The target is the bacterial ribonuclease P protein component.

Target sequence: MNPPSGVPSLFSFPKQQRLLRRPEFTRTMDNGTKIVTPYLVMIGRRSSGPTSRIGFIVSKKVGGAVTRNRVKRRLRELFRTLPDRPLGMDLVVIARGQAVGADYEALGQSFAMALGKVNQRLEREALRKAASTDS

Starting binder: QESPLERFKKLMEEIYEDAIKKKLKKREAVEILFKAFREFPKKVKAPSRLTAEARYVVDQYIEALLQ

Computed backbone of the complex, before any changes:
């Protein structure tokens, strides 16, 4: 389901900024750093711009359309209200079944922890690449 | 006078330029950049938003080093 027109959220991104474009989405899914929590899977990689681009996936395995839309709305709100929004990253967030009916604070902590781990792994990857380039 | 972020950007530029001048190994230069970033929130008691902006700055300098 597409977000409503005119909403200034990452769900209504301009084409040149959206992860929903095939190459950007595919690169993140194929090459991104994956972090799994009880509530979600977060996949992230560095992007070429300072604006975070994010996509949310809620599979039909999670529940019916009403349930999936509710979960997606809660995840969008968590991202929208992040006090230290990630900059310069492309993110895909996949809801797991336990996200249905999850306590909002617990879901938010899971989201924030996954984001911190993505950042940490990107740092380690940069160091590994630098060492390889020195060779 | 200068904002903490502006001072941080200047520090990143100095580290980058010094690394190039001294022909530091890229891993060493990246480590110095990350170390400075980890100290930034402590030194200026930065809120999370400012820390995220500083992280983006660091990532841009790392990208430049690895080109």
């Amino acid at each position: 389901m597409n977000p409503p027109s005119g909403v200034p959220s990452l769900f209504s991104f301009p084409k040149q900024q959206r992860l929903l474009r095939r190459p950007e989405f595919t690169r993140t899914m194929d090459n991104g750093t994956k972090i799994v929590t009880p509530y979600l899977v977060m996949i992230g990689r560095r992007s070429s711009g300072p604006t975070s681009r994010i996509g949310f996936i809620v599979s039909k395995k999670v529940g019916g359309a009403v349930t999936r839309n509710r979960v997606k709305r809660r995840l969008r709100e968590l991202f929208r209200t992040l006090p230290d929004r990630p900059l310069g990253m492309d993110l895909v967030v996949i809801a797991r079944g336990q996200a249905v009916g999850a306590d909002y604070e617990a879901l938010g902590q899971s989201f924030a922890m996954a984001l911190g781990k993505v950042n940490q792994r990107l740092e380690r990857e940069a160091l590994r690449k630098a060492a390889s380039t020195d060779s | 006078q200068e904002s903490p972020l502006e001072r941080f950007k200047k520090l990143m530029e100095e580290i980058y330029e010094d690394a190039i001048k001294k022909k530091l190994k890229k891993r060493e230069a990246v480590e110095i950049l990350f170390k400075a970033f980890r100290e930034f929130p402590k030194k200026v008691k930065a809120p999370s938003r400012l820390t995220a902006e500083a992280r983006y700055v660091v990532d841009q300098y790392i990208e430049a080093l690895l080109q």

All structures and binding effects described here are computed, and none is measured.

## Variant 1

With R27K and F34V in the binder's second helix, predicted affinity decreases. Neither this variant nor the start docks convincingly, so the comparison is uncertain and contacts cannot explain it. The start remains the running best.

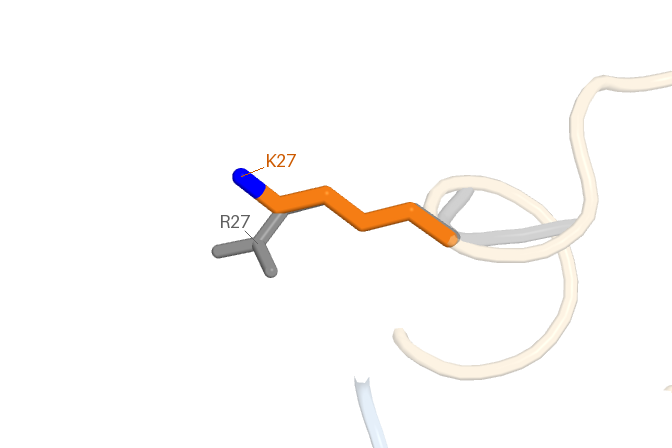
R27K, with no target residue near enough to draw; in close-ups the old side chain is gray, the new one orange and target residues blue. These views use one predicted model apiece and draw its polar contacts as dashes; the text counts only contacts that most of the models share.

## Variant 2

E31K and A64K increase predicted affinity, giving a new running best. A credible pose emerges: K31 in helix 2 rests on target L127, while K64 in helix 3 finds no lasting partner. Both add positive charge, but the contacts do not establish why that helps.

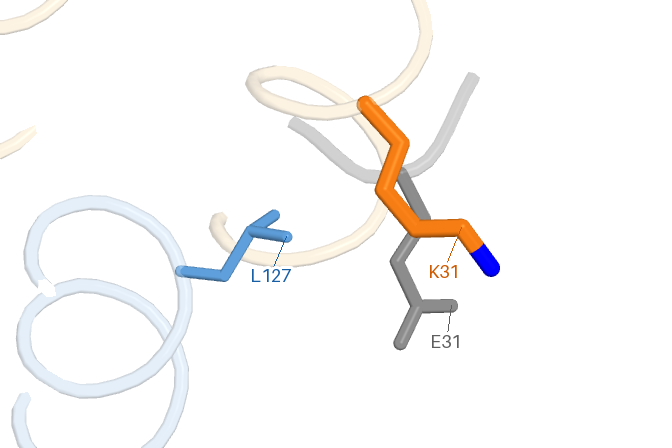
E31K beside target L127.

## Variant 3

S48Y and R55Y, both in helix 3, sharply decrease predicted affinity and leave no reliable pose. In the running best, binder S48 touches target R85, while R55 lies against target L87 and G88 and hydrogen-bonds to the L87 backbone. Rigid rings may fit poorly against this loop.

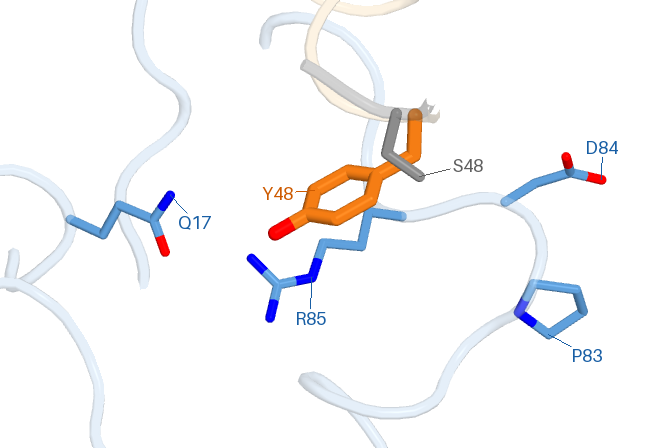
S48Y overlaid on the earlier pose, near target P83, D84 and R85.

## Variant 4

Under K25R, F34H, T51S and E53K, predicted affinity decreases. Binder F34 touches target E123 and A126, whereas the more polar histidine reaches only E123. Binder R55 gains a salt bridge to E123 but nears the like-charged target R46, which loses its salt bridge with binder E63. Poorer packing and repulsion may both contribute.

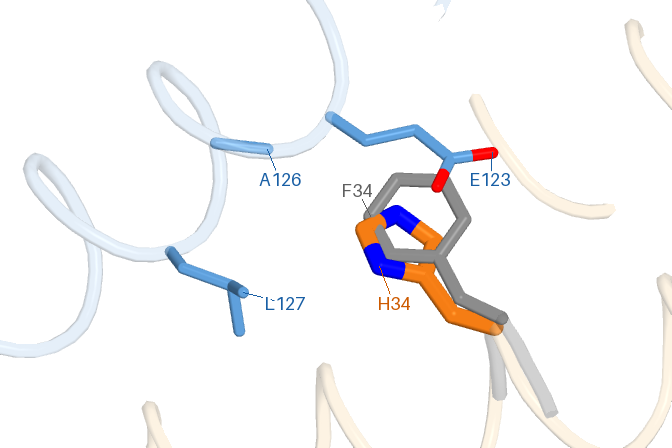
F34H beside target E123, A126 and L127.

## Variant 5

Predicted affinity decreases steeply with Y56H and I62M, and docking becomes uncertain. Binder Y56 had covered target G49 and P50, while I62 only grazed target A126. Glycine and proline offer surfaces that suit a broad aromatic ring, so the smaller histidine is a plausible cause.

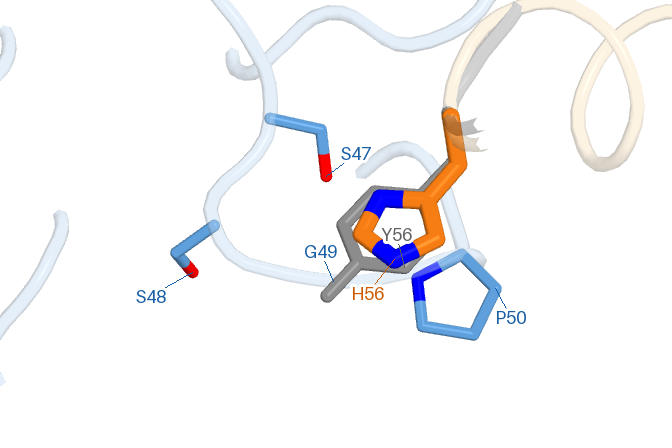
Y56H overlaid on the earlier pose, near target G49 and P50.

## Variant 6

E53W with R55S brings a large decrease in predicted affinity, and no dependable pose. Binder E53 hardly reached target P50, so little contact is given up there. Serine, however, is probably too short to replace R55 along target L87 and G88.

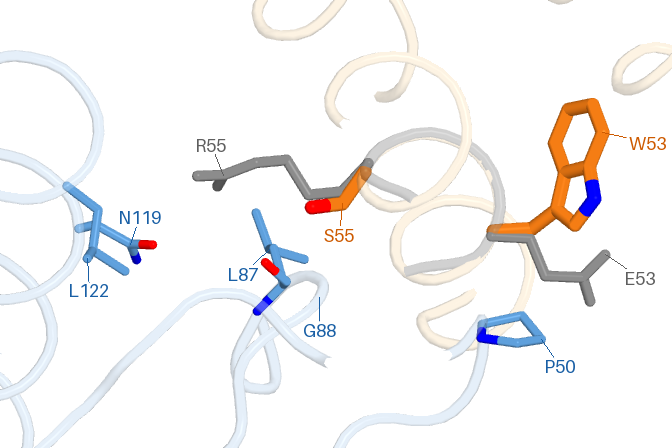
E53W and R55S overlaid on the earlier pose, near target P50, L87 and G88.

## Variant 7

Combining K26Y, R27Y, F34I and D59W decreases predicted affinity greatly, and the complex is no longer well defined. Binder K26, R27 and F34 had lined the target helix from E123 to D134, and D59 had touched target R46. With so much altered, no single substitution can be blamed.

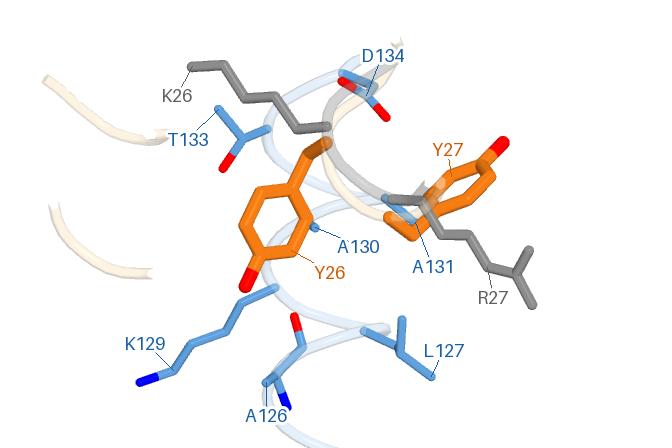
K26Y and R27Y overlaid on the earlier pose, near target L127, A130 and D134.

## Variant 8

F34Y and Y56N cause predicted affinity to decrease markedly, with no trustworthy pose. The first adds a hydroxyl to the ring beside target E123 and A126. The second removes the ring from target G49 and P50, again suggesting that small polar residues serve position 56 poorly.

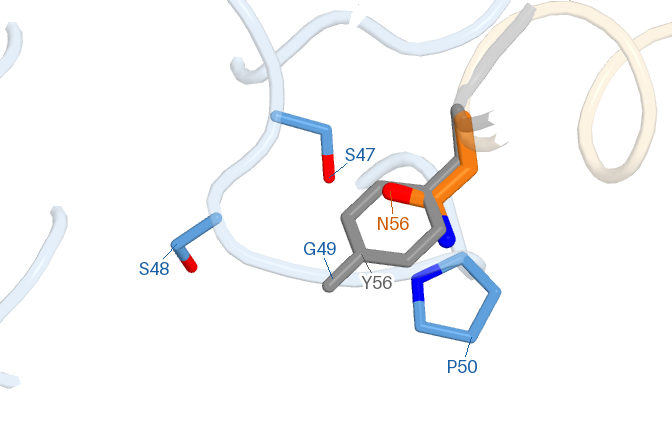
Y56N overlaid on the earlier pose, near target G49 and P50.

## Variant 9

With E13A and R27L, predicted affinity increases, and both join the running best. Position 13, in helix 1, has no stable target contact either way. Binder L27 gives up arginine's contact with target A130 but keeps L127, A131 and the backbone hydrogen bond to D134. Binder F34 takes over from K31 against L127. Leucine plausibly suits this nonpolar patch, though E13A may contribute.

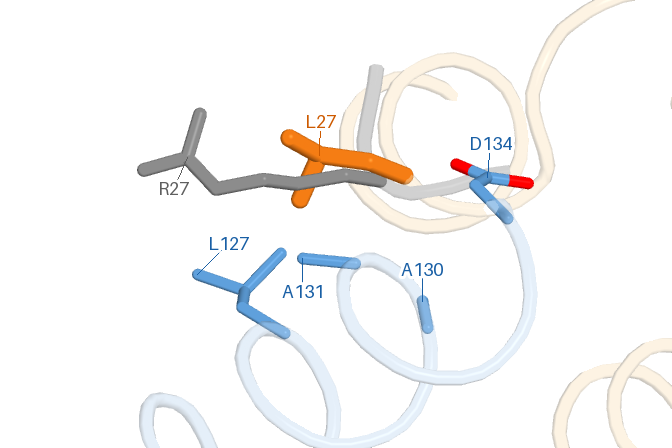
R27L beside target L127, A130, A131 and D134.

## Variant 10

A steep decrease in predicted affinity follows L27K and F34V, and the pose becomes unreliable. Both original side chains had met target L127. Adding charge to one and shrinking the other probably undermines this hydrophobic cluster.

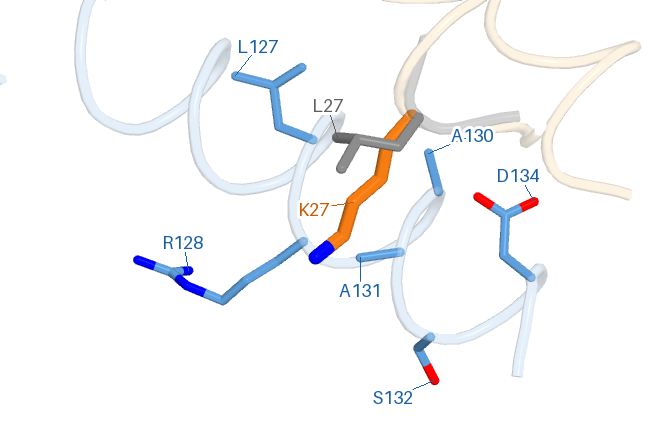
L27K overlaid on the earlier pose, near target L127, A131 and D134.

## Variant 11

L27F and R49A leave predicted affinity essentially unchanged, and neither is kept. Binder F27 reproduces leucine's contacts with target L127, A131 and D134, suggesting room for either hydrophobic shape. Position 49 trades contact with target Q16 for a slight touch on L87.

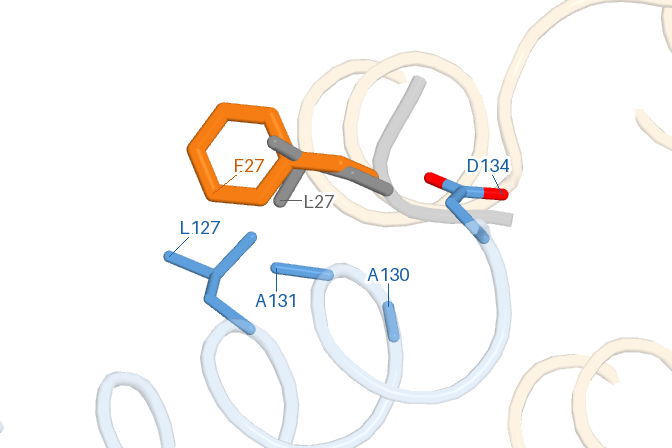
L27F beside target L127, A131 and D134.

## Variant 12

For I62M with E63W, predicted affinity decreases substantially and no convincing pose remains. Tryptophan cannot replace the salt bridge from binder E63 to target R46. Yet I62M appears in an earlier large decrease too, so it may matter despite isoleucine's marginal contact with target A126.

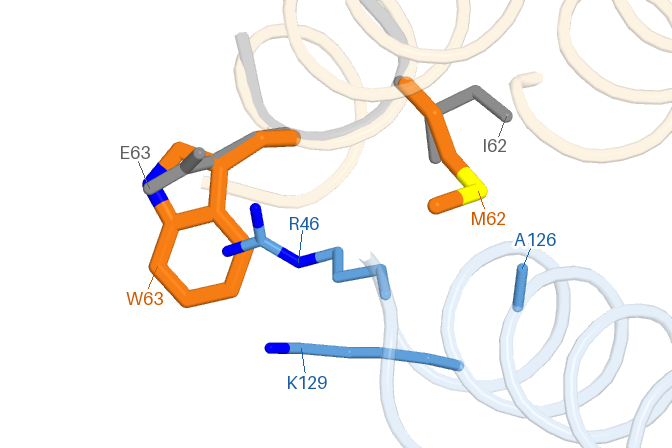
I62M and E63W overlaid on the earlier pose, near target R46, A126 and K129.

## Variant 13

K25N and R55H decrease predicted affinity sharply, leaving the docking in doubt. In the running best, loop residue K25 touches target D134, and R55 spans target G88 and N119, hydrogen-bonding to the latter. Histidine, like tyrosine and serine, may lack arginine's flexible reach.

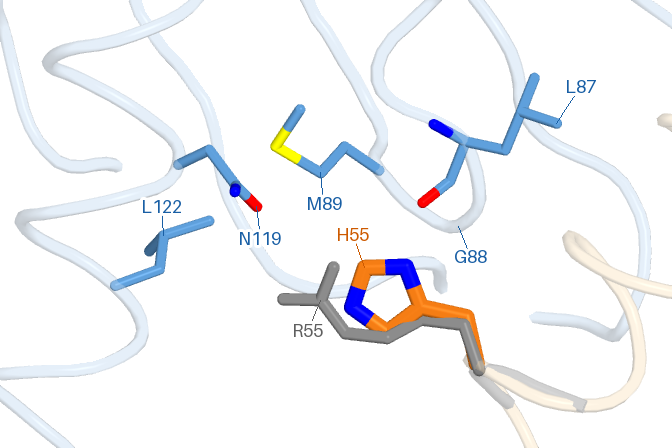
R55H overlaid on the earlier pose, near target L87, G88 and N119.

## Variant 14

Predicted affinity decreases with K26N, L27K, R38K and L66F. Binder N26 gains a hydrogen bond to target T133, F66 also reaches T133, and K38 preserves the salt bridge to target E123. However, positions 27 and 34 both lose target L127, which may outweigh those gains.

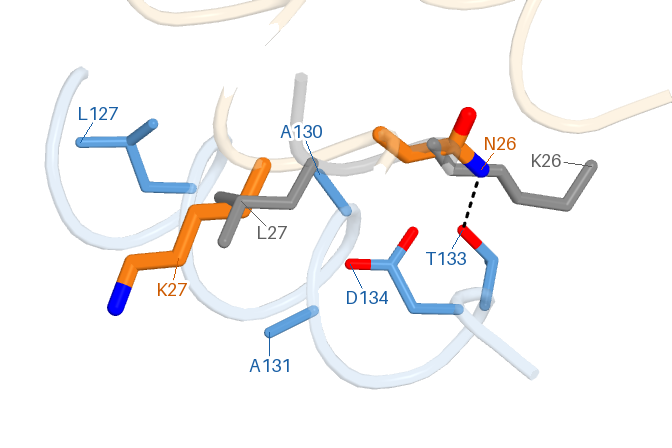
K26N and L27K beside target L127, A130, T133 and D134.

## Variant 15

K9Q, S48P, E53M and D59N together increase predicted affinity and are carried forward. The binder shifts, and its Q9 reaches target V7, P48 moves from target R85 and L87 to D84, and N59 hydrogen-bonds to target R46. Binder M53 settles against target F13 and L87, as does Y56. Replacing a barely engaged glutamate with methionine plausibly builds a second hydrophobic cluster, though its share is not isolated.

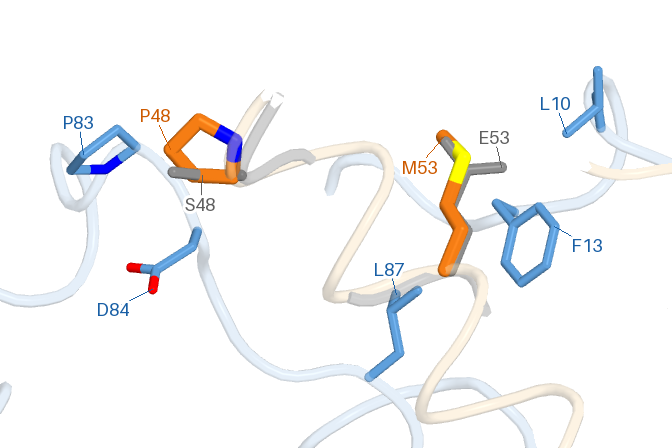
S48P and E53M near target F13, D84 and L87, with the old binder overlaid on the new pose.

## Variant 16

With K25E and F34W, predicted affinity decreases. Binder E25 puts negative charge beside target D134, where lysine had made only slight contact. W34 keeps target E123 but loses A126. Repulsion and an oversized ring are both plausible causes.

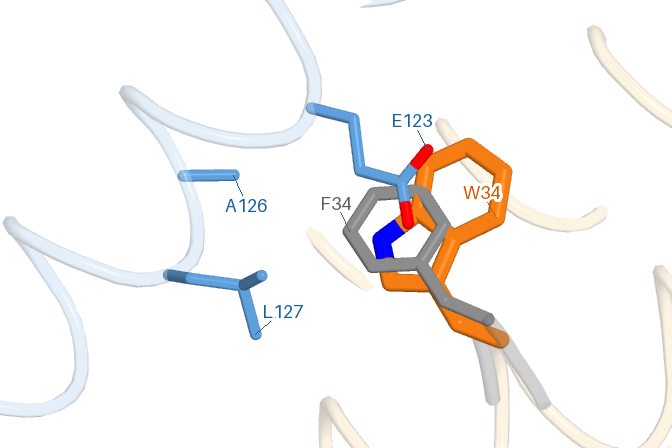
F34W beside target E123, A126 and L127.

## Variant 17

A36G and R49Q increase predicted affinity, and both are kept. Position 36 has no lasting target contact before or after. Binder R49 skimmed target P83, and Q49 also brushes D84 and R85, while F34 regains target L127. Removing positive charge near R85 may help, but such faint contacts explain little.

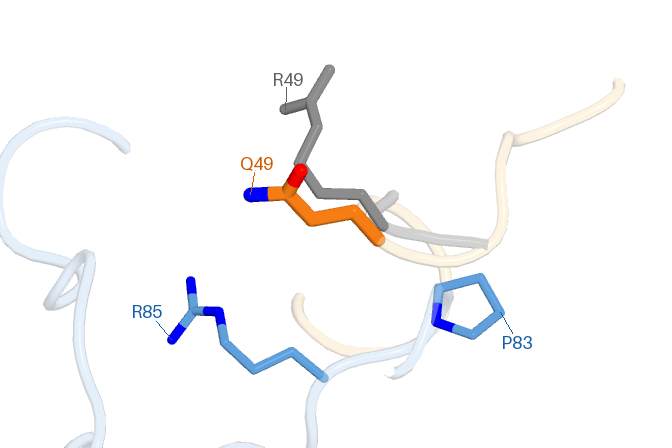
R49Q beside target P83 and R85.

## What the predictions favor

Variant 17 is the best design overall, with a confidently modelled interface and far higher predicted affinity than the start. It carries K9Q, E13A, R27L, E31K, A36G, S48P, R49Q, E53M, D59N and A64K.

Final binder: QESPLERFQKLMAEIYEDAIKKKLKKLEAVKILFKGFREFPKKVKAPPQLTAMARYVVNQYIEKLLQ

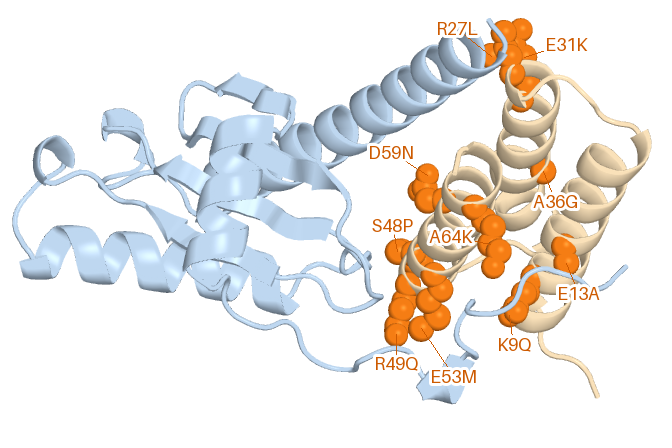
The final complex, with the target pale blue, the binder pale orange and substituted side chains as orange spheres.

Because substitutions always come in groups, preferences at single positions are inferences. Along the target helix from E123 to D134, the predictions favor nonpolar packing with polar anchors at either end. Binder position 27 suits leucine or phenylalanine, joined by V30 and F34 around target L127. Binder R38 pairs with target E123, and the backbone at 26 and 27 hydrogen-bonds to target D134.

Around target F13 and L87, they favor a hydrophobic residue such as methionine at binder position 53, and tyrosine at 56, which also covers target G49 and P50. Arginine is preferred at binder position 55, beside target N119, and a small polar side chain at 59, beside target R46.

Predicted affinity decreases in every variant that replaces binder F34, R55, Y56 or I62, so these are best retained. The predictions also argue against lysine at 27, an acid at 25 facing target D134, and tryptophan at 59 or 63 near target R46.